# A nanobody against a putative addiction module antidote protein

A helical tyrosine, offering both a ring for packing and a hydroxyl for hydrogen bonding, marks this site on a putative addiction module antidote protein from Pseudomonadota. The binder is a nanobody that meets it mainly through the CDR3 loop.

Target sequence: MKKEKFSRLDPAEFLETEEEMRLYLQITLEENGIKSFQRALGTVARARGMNELAEKTGLGRQNLYKALTEEANPKIETISKVVEALGMKLTVSA

Starting nanobody: QVQLVESGGGLVQAGGSLTLSCVASGRTDVIKVMGWFRQAPGKEREFVAAINWSDGSTNYADSVKGRFTISRDDAKNTVYLQMNSLKPEETAVYYCAAAVPHLISDSSNEYHYWGQGTQVTVSS

Folding the sequences together gives this model.
């Protein structure tokens, strides 16, 4: 049986530059909230390379995949390590 | 920052046609994808169509393929949805949406900016 569906591409395939990745993360957090930000981190991690990120963070690759989803409840320390490994910083502004 | 304003909704008979417009204003240089979602009463918001602003590529929900056409006018920061052969079950509020990266998605949670919605009613 052939199933015709709207083609769904991994968003990671459309993040090519560091600036695009940073802007995607920033605007996702600002406009769509923390759970969307967790998913967006997973997307950027796949775009940059999950193996390299696992090495930089010291986290297992499967643990990263699970942690960087909307449904997960990762520790803030985990999120901080991922952001830092991507060459970015979490900041607070008013 | 970015505002999206839809227009063109209204009442139309089944089999009829309607064109929706969405004008983007503000920091529009960050927008890479624009599209349309719709929500009927008591249902979840569903993807209709989207267009990639940089290369003009498009994607459509299977239910509208061949009947709806999404297009753009870069000079006016406007996206259009031409809807032909409308069916009563397509009665819904139609929302314009925009996404920052080059990300055509059928998931509403990947879109960052939303319009107020415009009502489309298709009568028998």
């Amino acid at each position: 049986m052939k199933k015709e569906k709207f083609s769904r591409l991994d968003p990671a395939e459309f993040l090519e530059t560091e600036e695009e990745m940073r802007l995607y993360l920033q605007i996702t957090l600002e406009e769509n909230g923390i759970k969307s930000f967790q998913r967006a981190l997973g997307t950027v991690a796949r775009a940059r390379g999950m193996n390299e990120l696992a090495e930089k963070t010291g986290l297992g690759r499967q643990n990263l995949y699970k942690a960087l989803t909307e449904e997960a409840n990762p520790k803030i320390e985990t999120i901080s390590k991922v952001v830092e490994a991507l060459g970015m910083k979490l900041t607070v502004s008013a | 920052q970015v505002q999206l304003v839809e227009s063109g909704g209204g009442l139309v008979q089944a089999g009829g046609s309607l064109t929706l417009s969405c004008v983007a204003s503000g920091r529009t240089d960050v927008i890479k994808v624009m599209g349309w979602f719709r929500q009927a009463p008591g249902k979840e918001r569903e993807f209709v169509a989207a267009i990639n602003w940089s290369d003009g590529s498009t994607n459509y929900a299977d239910s509208v393929k061949g009947r709806f056409t999404i297009s753009r006018d870069d000079a006016k920061n406007t996206v259009y949805l031409q809807m032909n052969s409308l069916k009563p079950e397509e009665t819904a509020v139609y929302y314009c949406a925009a996404a920052v990266p080059h990300l055509i998605s059928d998931s509403s949670n990947e879109y960052h900016y939303w319009g107020q919605g415009t009502q489309v009613t298709v009568s028998s």

All structures and binding effects here are model predictions, and experiments might show otherwise. Numbering is sequential along each chain rather than by an antibody scheme. Each step mutates the template, meaning the best nanobody so far.

## The end of CDR3

Step 1. What does H112V do?

Prediction: Predicted affinity decreases. Binder His112 lies against target Tyr24, Ile27, Thr28 and Glu31 and hydrogen-bonds to Thr28. Valine's side chain cannot make that bond, which may be why the variant has no reliable placement.

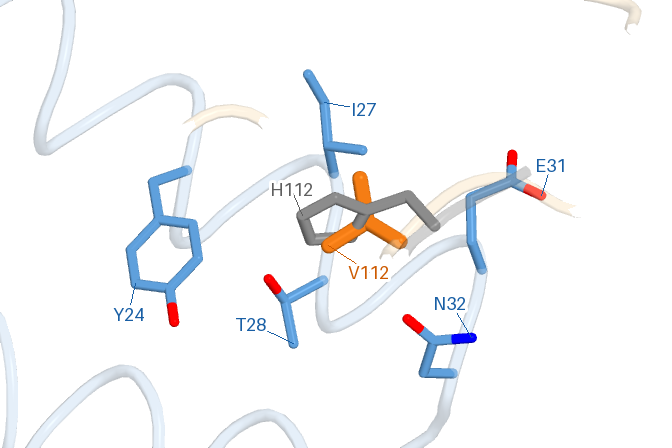
H112V near target Tyr24, Ile27 and Thr28, with the old side chain gray, the new one orange and target residues blue. In every panel, a dashed line is a polar contact in that particular model; the text follows the consensus of the predictions, so the two can differ.

Step 2. How does Y111F fare next door?

Prediction: It comes out behind in the prediction. Binder Tyr111 hydrogen-bonds to target Asn32 through backbone, so the contacts do not explain why removing its hydroxyl leaves the pose uncertain.

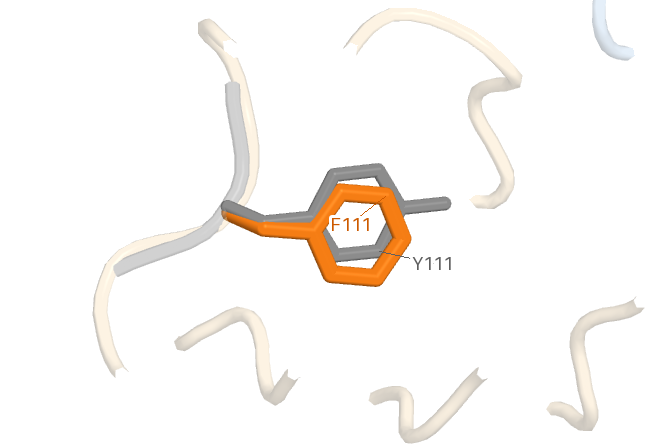
Y111F, with no target residue close enough to be drawn.

## CDR3 along the target's Tyr24 helix

Step 3. What follows from P101I?

Prediction: Predicted affinity increases, and this becomes the template. Proline touches only target Tyr24, whereas isoleucine also reaches Pro11 and Leu15, probably filling a hydrophobic patch more completely. Binder Val100 gains contact with Tyr24, although Tyr111 loses its bond to target Asn32 and His112 its contact with Glu31.

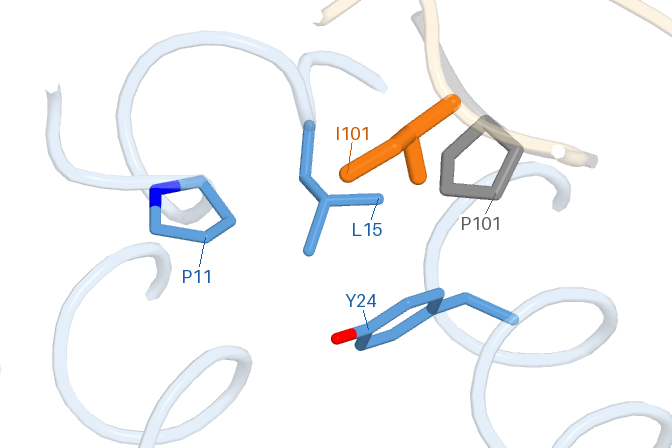
P101I beside target Pro11, Leu15 and Tyr24.

Step 4. What is the effect of V100F+I104W+D106V?

Prediction: The combination is computed to be strongly unfavorable. In the template, Val100 rests on target Tyr24 and Ile27, Ile104 grazes Phe6, and Asp106 meets Phe6 and hydrogen-bonds to Ser7. Added bulk or lost polarity could matter, but the variant's pose is unreliable and no mutation is isolated.

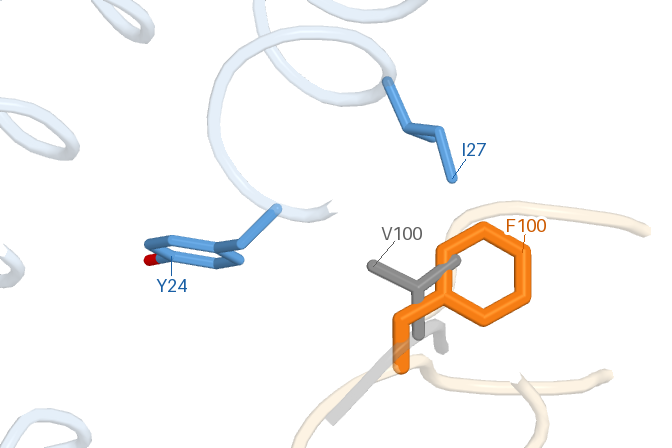
V100F beside target Tyr24 and Ile27.

Step 5. How does H112Y compare with the template?

Prediction: It is a much poorer predicted binder. Histidine fits against target Tyr24, Ile27 and Thr28, while the tyrosine variant finds no convincing position. Its longer side chain may be unable to preserve the Thr28 hydrogen bond.

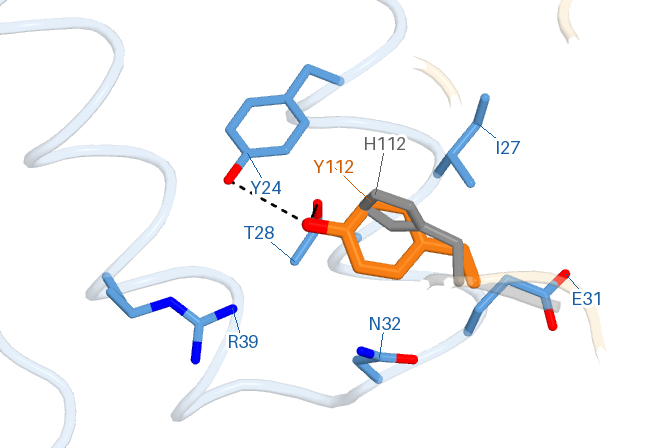
H112Y among target Tyr24, Ile27, Thr28 and Glu31.

Step 6. What happens with I101K+L103F+D106G?

Prediction: Predicted affinity decreases sharply. The template's Ile101 and Leu103 cover a nonpolar surface around target Pro11, and Asp106 bonds to Ser7. No dependable complex emerges for the variant. Burying lysine's charge or loosening the loop with glycine could be costly, but the effects cannot be separated here.

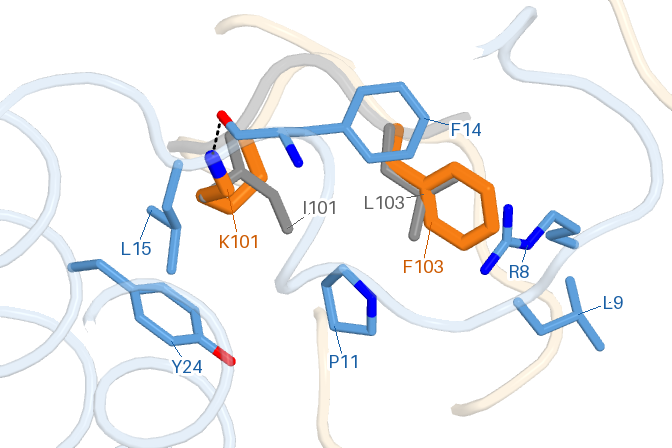
I101K+L103F near target Leu9, Pro11, Phe14, Leu15 and Tyr24.

Step 7. What does D106E change?

Prediction: Predicted affinity is about level, and the template stays. Aspartate contacts target Phe6 and bonds to Ser7; the longer glutamate only brushes Ser7, and binder framework residue Phe47 leaves Phe6. These contacts appear to contribute little.

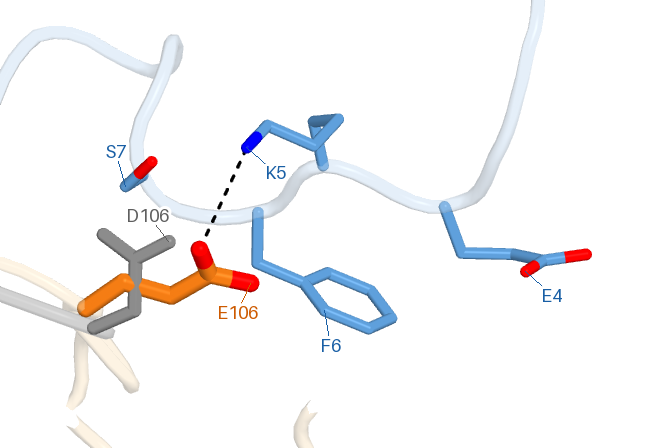
D106E beside target Lys5, Phe6 and Ser7.

Step 8. Where does V100Y land?

Prediction: It comes out far behind in the prediction. Valine sits against target Tyr24 and Ile27, whereas the tyrosine variant cannot be placed with confidence. Together with step 4, this suggests too little room for an aromatic ring.

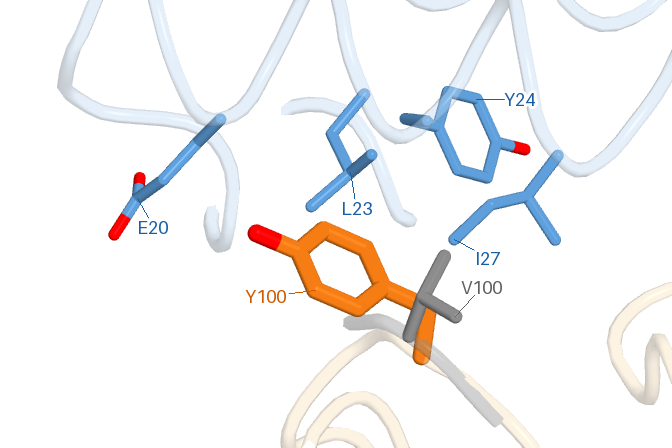
V100Y near target Glu20, Leu23, Tyr24 and Ile27.

Step 9. And I101Y?

Prediction: This mutation is computed to be highly unfavorable. Isoleucine's fit among target Pro11, Leu15 and Tyr24 gives way to an uncertain pose. The patch probably cannot accommodate a large ring with a polar tip.

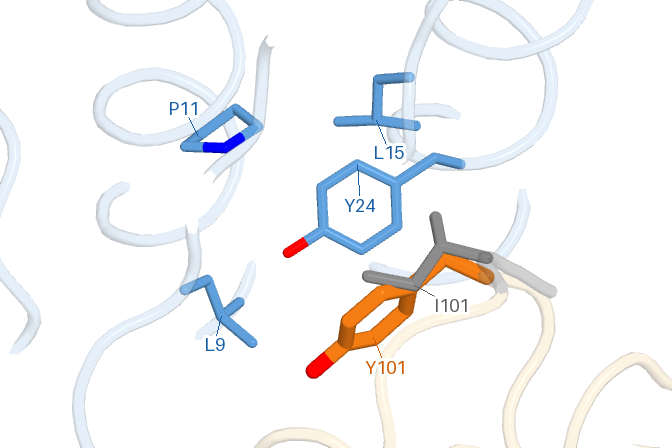
I101Y near target Leu9, Pro11, Leu15 and Tyr24.

## The target's N-terminal stretch

Step 10. What does N59A do in CDR2?

Prediction: Computed binding is essentially unchanged, and the template keeps asparagine. Either side chain touches target Phe6, so the amide seems dispensable.

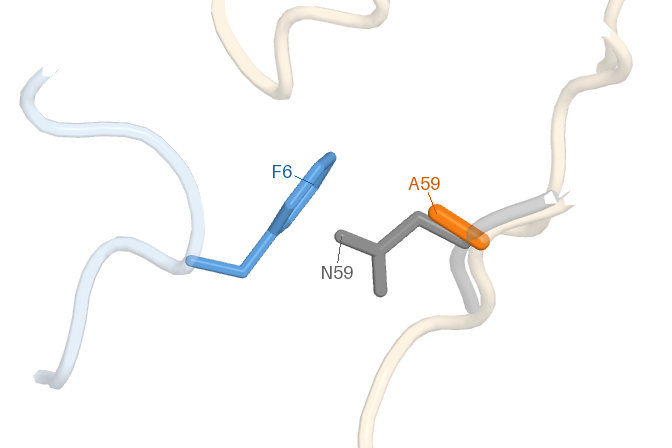
N59A beside target Phe6.

Step 11. Back in CDR3, how does L103I fare?

Prediction: The variant is a poorer predicted binder. Leucine touches target Leu9, Pro11 and Phe14. Isoleucine misses Pro11, and binder Phe47 and Asn59 lose contact with target Phe6. Since these side chains are isomers, branching nearer the backbone probably spoils the fit.

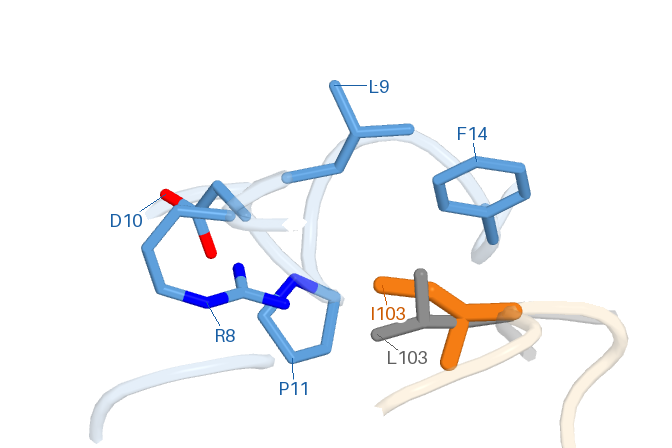
L103I near target Leu9, Pro11 and Phe14.

Step 12. What comes of I101T?

Prediction: Predicted affinity decreases. Threonine keeps target Tyr24 but gives up Pro11 and Leu15, while binder Phe47 loses target Phe6. A smaller, more polar side chain apparently covers this hydrophobic patch less well.

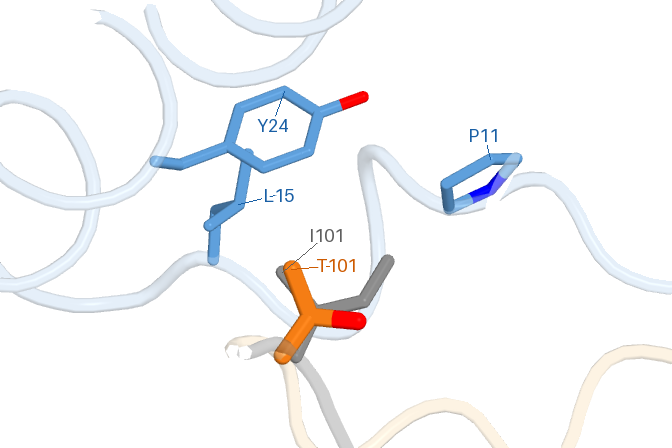
I101T beside target Pro11, Leu15 and Tyr24.

## Both flanks of CDR3

Step 13. How does H112R compare?

Prediction: It falls far behind in the prediction. Histidine packs along the target helix and bonds to Thr28, but arginine yields no trustworthy arrangement. It can also donate hydrogen bonds, so its length or charge may be the obstacle.

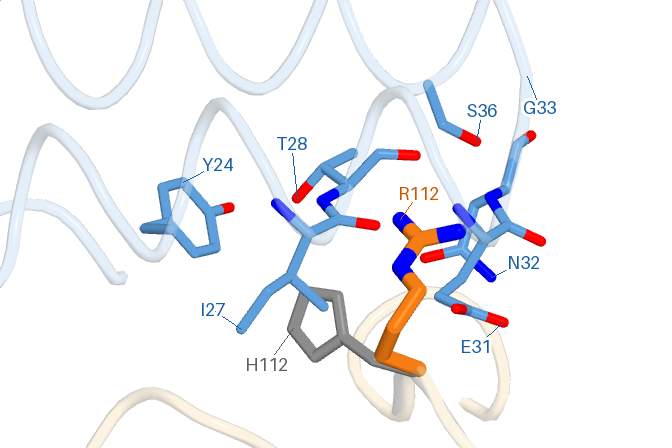
H112R laid onto the earlier design's pose, near target Tyr24, Ile27, Thr28 and Glu31.

Step 14. What results from I101V+N109T+Y111K?

Prediction: The result is a far poorer predicted binder. In the template, Ile101 covers its hydrophobic patch, Asn109 contacts target Arg39 with a backbone hydrogen bond, and Tyr111 skims Asn32. The new pose is unresolved. Valine may underfill the patch, but any of the mutations could be responsible.

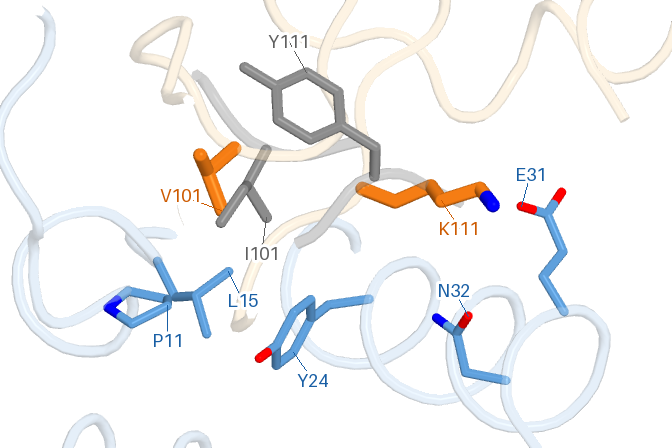
I101V+Y111K near target Pro11, Leu15, Tyr24, Glu31 and Asn32.

Step 15. What about H112K?

Prediction: Predicted affinity decreases steeply. Histidine's contacts with target Tyr24, Ile27 and Thr28 have no reliable counterpart with lysine, despite the nearby acidic Glu31. Valine, tyrosine and arginine also lose ground, suggesting that this spot suits histidine's compact, hydrogen-bonding ring.

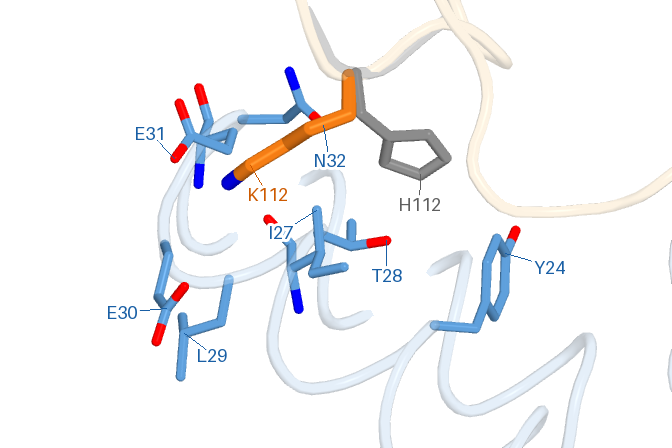
H112K laid onto the earlier design's pose, near target Tyr24, Ile27, Thr28 and Glu31.

Step 16. What happens with H102R+I104L+N109R?

Prediction: The set is computed to be favorable and joins the template. Where binder His102 only grazes target Phe14, Arg102 lies against it, bonds to its backbone and forms salt bridges with Glu16 and Glu20. Binder Leu104 meets target Phe6 more fully than isoleucine does.

Binder Arg109 keeps asparagine's packing and backbone bond with target Arg39 and adds a salt bridge to Glu70, though it brings like charges together. Binder Tyr111 regains its bond to target Asn32, while Phe47 and Asp106 no longer rest on Phe6. The new charge pairs plausibly drive the gain, but no mutation is tested alone.

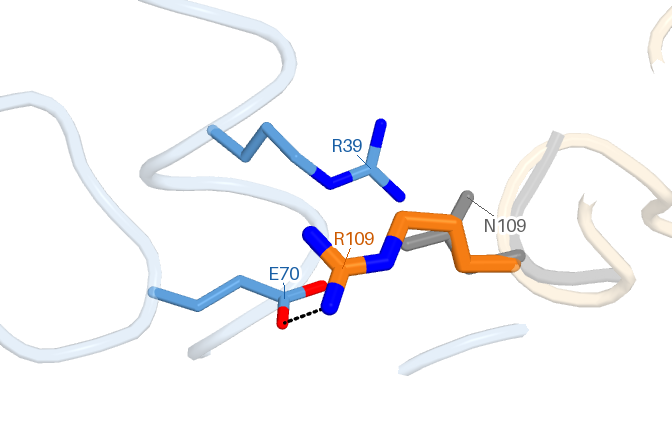
N109R beside target Arg39 and Glu70.

Step 17. What does L103F do?

Prediction: It comes out ahead in the prediction and is kept. In this template leucine touches target Phe6, Pro11 and Phe14; phenylalanine trades Phe6 for Leu9, and its broad ring probably suits that nonpolar surface. Binder Glu110 gains a hydrogen bond to target Tyr24, and His112 recovers contact with Glu31. The same mutation appears in step 6, so that loss likely reflects its companions or the different template.

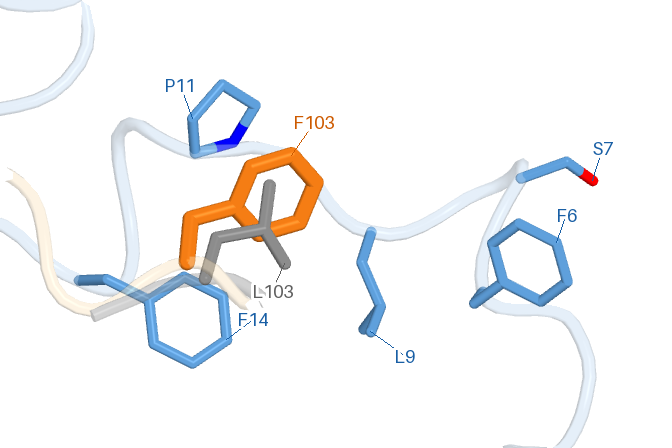
L103F near target Phe6, Leu9, Pro11 and Phe14.

## The whole interface

The best design carries P101I+H102R+L103F+I104L+N109R. It is a far better predicted binder than the starting nanobody, and its interface is modelled with confidence.

Final nanobody: QVQLVESGGGLVQAGGSLTLSCVASGRTDVIKVMGWFRQAPGKEREFVAAINWSDGSTNYADSVKGRFTISRDDAKNTVYLQMNSLKPEETAVYYCAAAVIRFLSDSSREYHYWGQGTQVTVSS

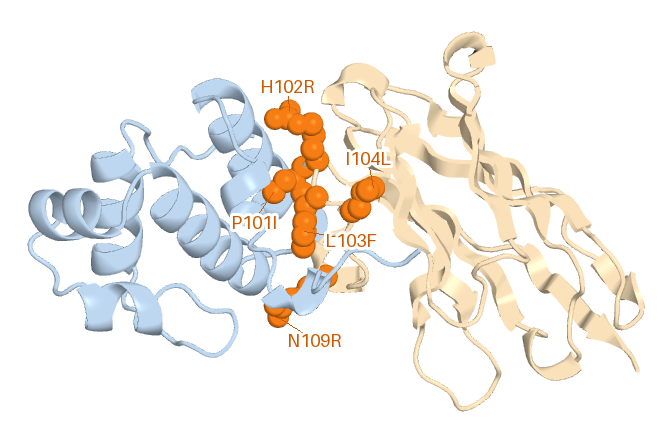
The final complex, with the target pale blue, the binder pale orange and side chains that differ from the start as orange spheres.

The predictions favor a CDR3 whose hydrophobic side chains are matched in size and shape to the target. That means a compact valine at binder position 100 against target Tyr24 and Ile27, isoleucine at 101 among Pro11, Leu15 and Tyr24, and phenylalanine at 103 over Leu9, Pro11 and Phe14.

Around this core, they favor keeping binder His112 bonded to target Thr28. Arginines at 102 and 109, facing target glutamates, are favored as part of a set with Leu104. Binder Glu110 pairs with target Arg39, and Tyr113 lies on Ile27 and Glu31, though neither is varied. Near target Phe6, N59A and D106E make little predicted difference.

The changes to avoid, by these predictions, are aromatic bulk at 100 or 101, a small polar residue at 101, isoleucine at 103, phenylalanine at 111 and replacement of His112.